The target is a tRNA-specific adenosine deaminase from Alphaproteobacteria, an enzyme that converts adenosine to inosine in tRNA. The site lies along its C-terminal helix and several neighboring loops, where hydrophobic side chains sit among charged and polar ones.

Target sequence: MDGFLNFVAQQALKEAFSAGENGEIPVAAAVFIPEEKKIIAMASNRTEQDNDPTAHAEILAVREACRILKAPRLPKCDIYVTLEPCPMCATAIAFARIRRLYFGAYDVKGGAVEHGCRMFESQTNLKMPEIYGGIKENDAALLLKNFFQNLRTAEK

The starting design is a 66-residue helical minibinder: MSNDKADQLSTDQLDFGLKFLMIYAQENPGEESVRLAALDVAYFEKEIGDTPVVQRAKRLLAELES

Folding the sequences together gives this model.
């Protein structure tokens, strides 16, 4: 495993954990330039905080990276997401021309990369990133499991 | 921690959470997983009612318990 990718994944998992502490689904995304060993943007879900159903971690991270780099396309960037992207986010990643998509936990019902509609396999004209699932998979899955189970065990 | 996180989540997000937990239980079989899954289904039914997702989770739980 690339040492910088492992660092990026660990940072994204920390960000996702913090989002969970604030009442958001604990998902985070990091856009980075591996050749520079530099995280450009880090974001977590804000759908509830912002009253915005499209404010997924991937969307926010891509938009911020584009603002920082002053470009609408990010061919030198990779993205790590703690959960398999949904159809909306998978499409956004493709439109941004991100080179590589890494993700942690799989989303069998709602994901669009290796499950569901499989956007990159079923779309004839989308430019595909290189795709690597299962990066820090157990850590990412445990974070989500603990978040939802802790809803049950939390006391007022 | 003063806020009830379940009150801040939509029904769709709670549906996703229950689906995720049930799949997690299937992929990590064992008595503890079945016990936790039963508690989880009961909790989510209490929170969101007897929705189609909850009904499906109950069926899966019955299979895991057999």

Every structure and binding outcome here is a computational estimate, and none has been measured. Substitutions always refer to the binder, and each variant is built from and compared with the best design so far.

What does G17A+F44Y do? G17, in the binder's first helix, only grazes the target's F148, while F44, in the second helix, rests against it. The result is a large predicted loss, with no reliable bound arrangement. Both substitutions add bulk near the same target ring, so crowding is plausible, though either could be responsible.

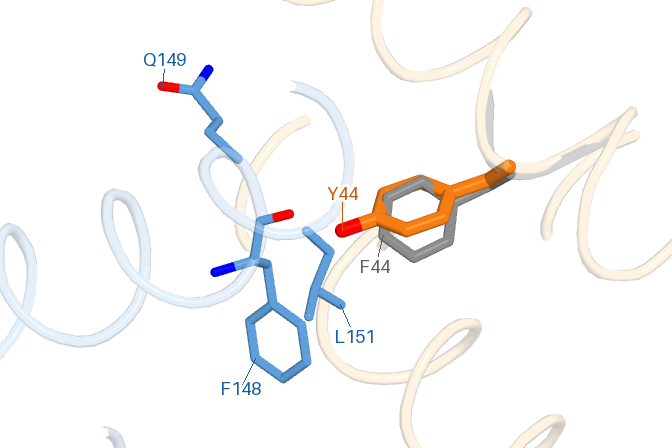
F44Y laid onto the earlier pose, with the old side chain gray, the new one orange, and target F148, Q149 and L151 blue. In every panel, a dashed line is a polar contact in that particular model; the text counts only contacts that most of the models share.

How about Q13K+L21Y? Q13 touches target I25 and hydrogen-bonds to target E48, and L21 lies against target K145, F148 and Q149. The pair is predicted to be severely damaging, and the binder cannot be placed with confidence. Lysine might seem a natural partner for E48, but it may fit poorly, or tyrosine may be too large for the leucine's space.

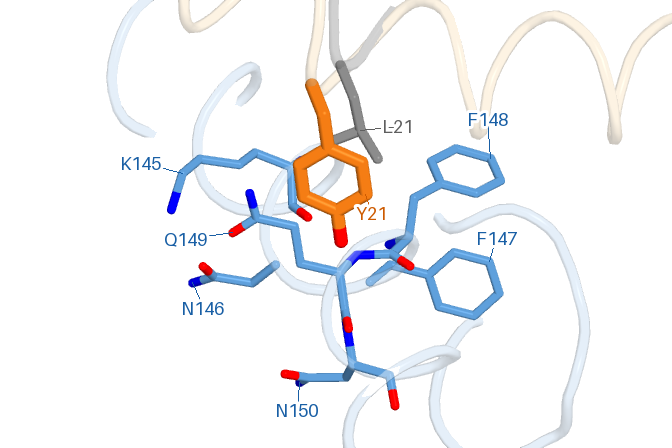
L21Y laid onto the earlier pose, beside target K145, F148 and Q149.

What happens with G17L alone? It replaces the glycine that skims target F148. A large predicted loss follows, again without a dependable complex. Here the substitution is isolated, which suggests that the lack of a side chain lets the first helix sit close to F148.

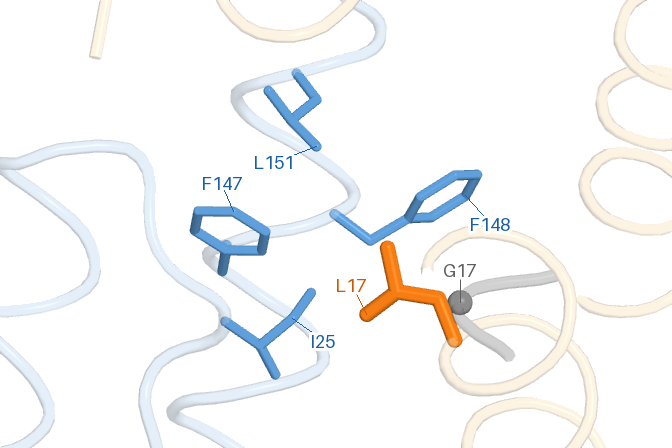
G17L with target I25, F147, F148 and L151.

What does L36E change? This second-helix leucine makes only glancing contact with target Q149 and R152. The substitution brings a predicted gain and is carried forward. E36 forms a salt bridge with the target's R152, so a negative charge probably suits this polar edge better than an underused hydrophobic group.

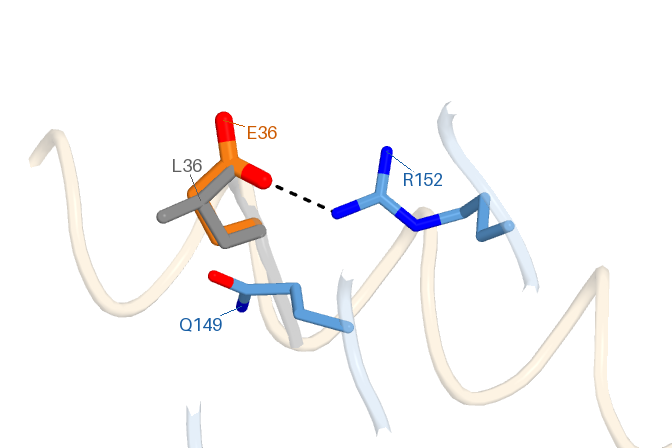
L36E beside target Q149 and R152.

How does L39K+Y43F fare? Both second-helix residues lean on target R152, and Y43 also touches target L151 and hydrogen-bonds to its backbone. The variant is predicted to be tolerated, with no clear change, and is not kept. K39 still touches R152 but brings a like charge close, while F43 keeps its packing without the hydrogen bond. The ring seems to matter more than the hydroxyl.

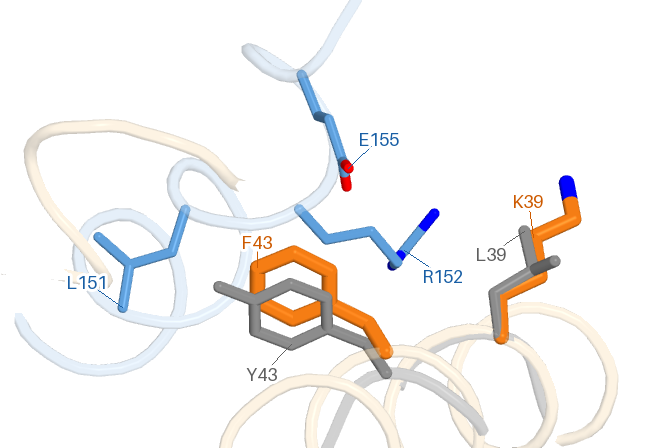
L39K+Y43F with target L151, R152 and E155.

What comes of L9V+F20I? L9, in a binder loop, contacts target F147 and L151, while F20, in the first helix, covers target A141, L144 and K145. This is a predicted loss. V9 no longer reaches F147 and I20 no longer reaches A141. The smaller side chains probably cover the surface less fully, and a new salt bridge from binder K19 to target D107 does not make up the difference.

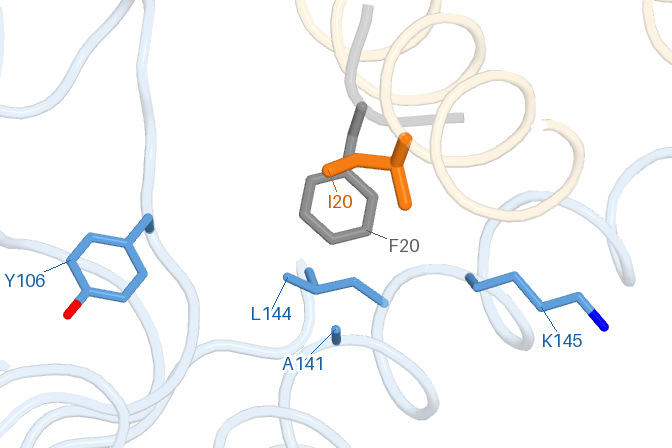
F20I among target Y106, A141, L144 and K145.

And F20Y+L39E? F20 sits on target A141, L144 and K145, and L39 on target R152. The combination is predicted to be damaging. Y20 trades packing against A141 for a hydrogen bond to its backbone. E39 forms a salt bridge with R152, but binder E36 switches from that arginine to target K145. The new polar contacts may merely displace useful ones, though they do not clearly explain the loss.

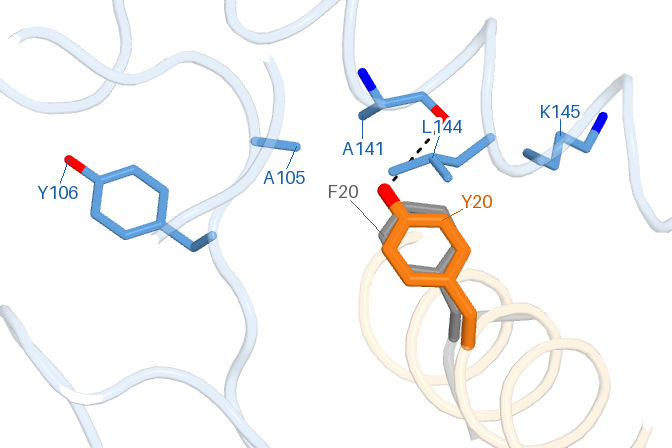
F20Y with target A105, Y106, A141, L144 and K145.

What is the effect of F16N+L21A? In the first helix, F16 meets target L83 and F148, and L21 meets target K145, F148 and Q149. The predicted loss is large, and no convincing bound structure emerges. Together the substitutions remove much of the hydrophobic cover around F148, which is the likely cause.

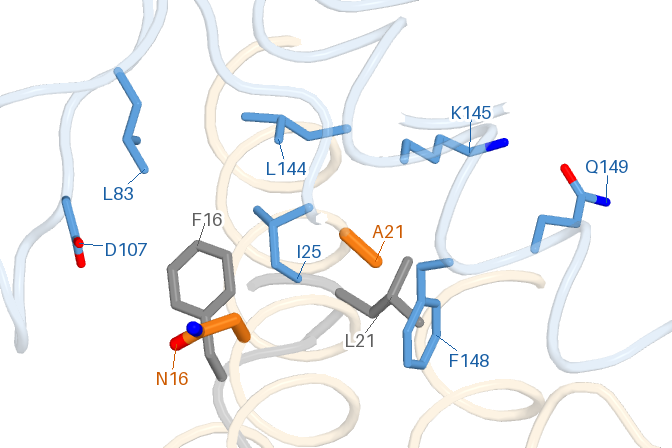
F16N+L21A near target L83, K145, F148 and Q149.

Where does I23Q+Y43F lead? I23, in the first helix, touches V108 in a target loop, while Y43 contacts target L151 and R152 and hydrogen-bonds to the L151 backbone. The pair is predicted to be advantageous, and both substitutions join E36 in the best design so far. Q23 still touches V108 and adds hydrogen bonds to the backbone of target Y106 and V108, while F43 retains the ring's packing. An amide plausibly suits this exposed backbone, although neither substitution is tested alone. The gain comes despite binder E27 now lying near the like-charged target E137.

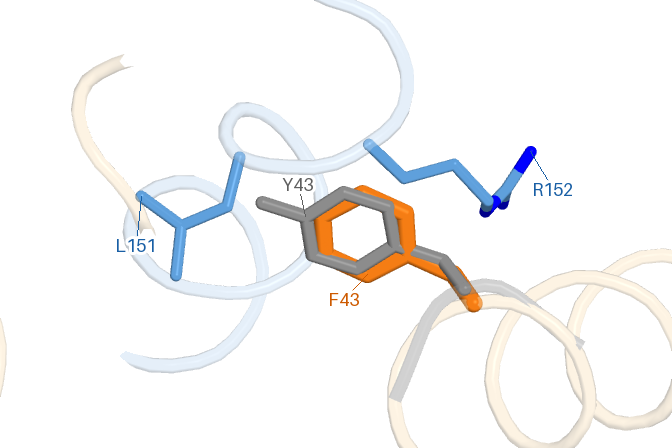
Y43F beside target L151 and R152.

What about L9F+Q23N? L9 rests on target F147 and L151, and Q23 hydrogen-bonds to the target backbone at Y106 and V108. Predicted binding is essentially unchanged, so neither is adopted. F9 adds contact with target G23, whereas the shorter N23 touches V108 but loses the hydrogen bonds. Binder E27 also leaves the vicinity of target E137. These effects may cancel, or those hydrogen bonds may contribute less than they appear to.

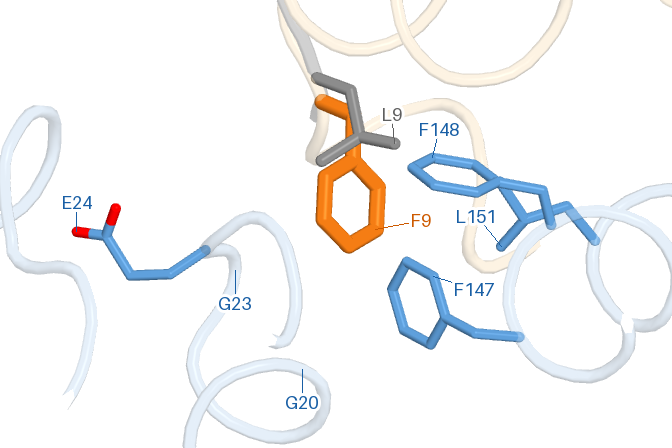
L9F with target G23, F147 and L151.

How does the design respond to K5L+D40W? K5, in the binder's opening loop, touches target L151. D40, in the second helix, hydrogen-bonds to target Q149 and forms a salt bridge with target R152. The variant is predicted to be highly damaging, leaving no trustworthy placement. Tryptophan cannot supply the aspartate's charge and may not fit, though K5L could also contribute.

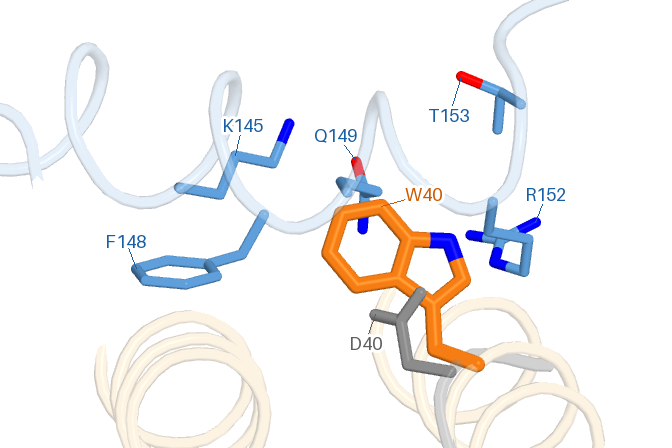
D40W laid onto the earlier pose, near target F148, Q149 and R152.

What follows from F20Y+R56E? F20 now contacts target A105, A141, L144 and K145, while R56, in the third helix, lies near the like-charged target K109. The pair is predicted to be tolerated but offers no clear gain, and is set aside. Y20 packs only against L144 and K145, E56 scarcely reaches K109, and binder E27 is no longer close to target E137. Reduced repulsion may offset poorer packing.

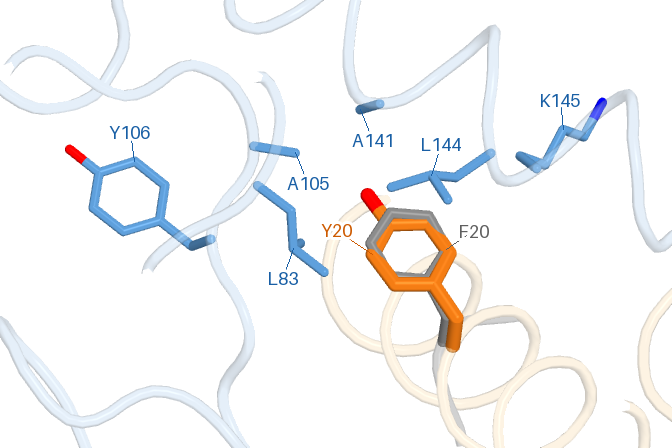
F20Y amid target L83, A105, A141, L144 and K145.

What does Q13Y+D40L bring? Q13 lies against target I25 and E48, and D40 makes its polar links to target Q149 and R152. It brings a large predicted loss, with no credible docking of the binder. Both residues have also been replaced in other poorly performing pairs, which hints that their size and polarity matter without isolating either.

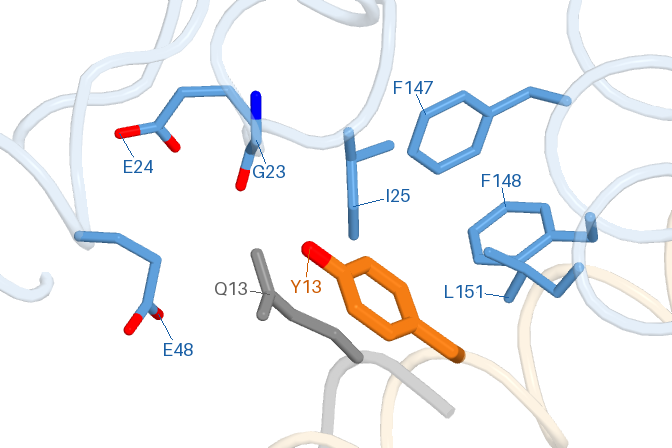
Q13Y laid onto the earlier pose, near target G23, E24, I25 and E48.

How does Q13E+F16I compare? Q13 contacts target I25 and E48, and F16 spans target I25, L83 and F148. These substitutions are predicted to be very damaging. E13 keeps its contacts but puts a negative charge beside target E24 and E48, and I16 has no consistent contact with the target. Repulsion and lost aromatic packing are both likely contributors.

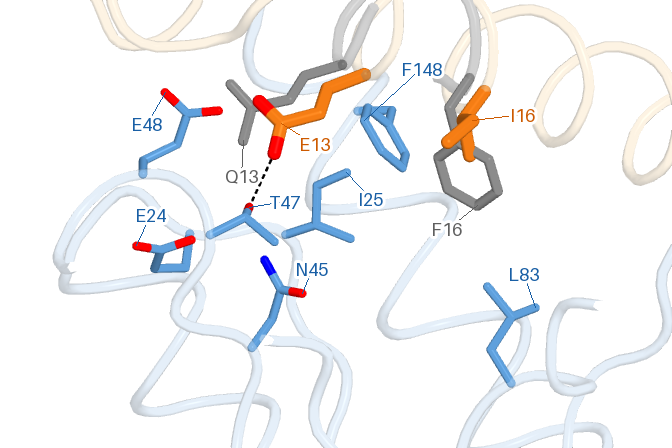
Q13E+F16I with target E24, I25, E48, L83 and F148.

What do D4V+K19S do together? D4, in the opening loop, has no lasting target contact, and K19, in the first helix, lies against target K109. They give a predicted gain, and both are kept. V4 settles against target E21 and F147, binder L9 picks up target G23, and S19 only brushes K109. Added packing could explain this, as could removing charges near like-charged target residues.

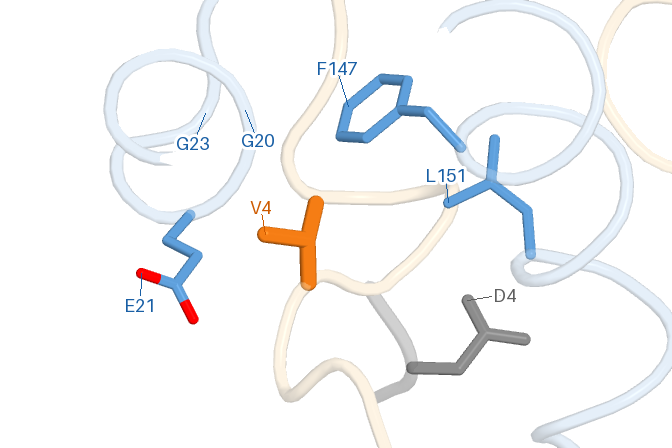
D4V, with the old binder laid onto the new pose, near target E21, G23 and F147.

What is the result of F43L+F44N? F43 lies across target L151, R152 and E155, and F44 meets target F148. The outcome is a large predicted loss. L43 loses regular contact and N44 only grazes E155. Elsewhere the interface shifts: binder D15 and E31 gain salt bridges to target K109 and K145, while binder L21 and L39 let go of target Q149 and R152. The aromatic pair probably helps seat the second helix.

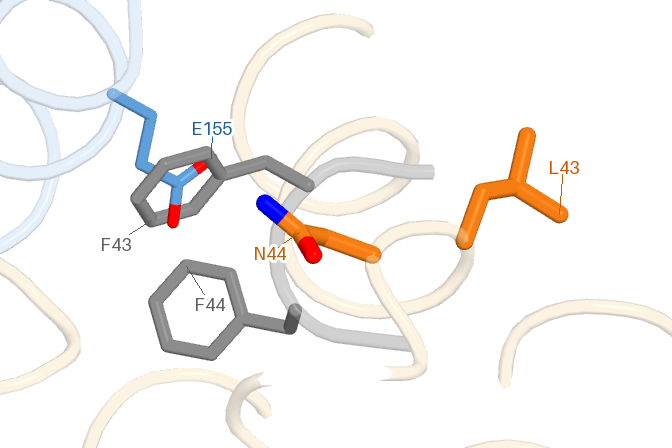
F43L+F44N, with the old binder laid onto the new pose, beside target E155.

The best design overall carries D4V+K19S+I23Q+L36E+Y43F, with a confidently modelled interface and a large predicted gain over the start.

Final sequence: MSNVKADQLSTDQLDFGLSFLMQYAQENPGEESVREAALDVAFFEKEIGDTPVVQRAKRLLAELES

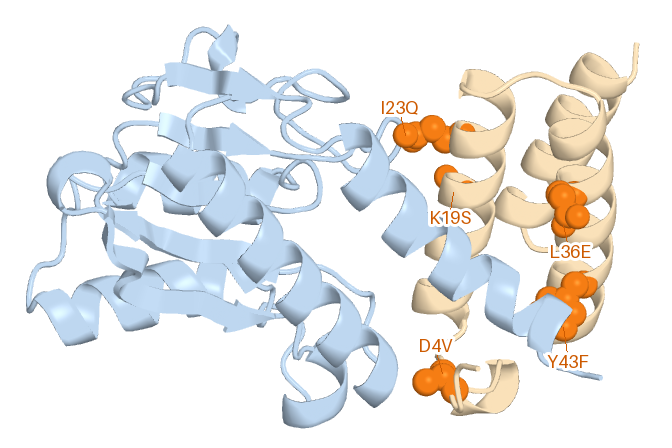
The final complex, with the target pale blue, the binder pale orange and side chains that differ from the start as orange spheres.

The predictions favor a close-fitting hydrophobic center around target F148, built from binder F16, L21 and F44, with glycine at position 17 leaving room. Binder F20 extends this packing toward target A141 and L144, while binder V4, L9 and an aromatic ring at 43 cover target F147 and L151.

Around that center, they favor polar groups matched to their neighbors: neutral Q13 beside the target's acidic E24 and E48, acidic E36 and D40 facing target R152, and an amide at 23 beside target V108. They argue against bulk at binder position 17 and, on the evidence of paired substitutions, against shrinking the central hydrophobic residues, putting a charge at 13, or replacing D40 with a hydrophobic side chain. Extra salt bridges are not predicted to rescue a design that gives up its central packing.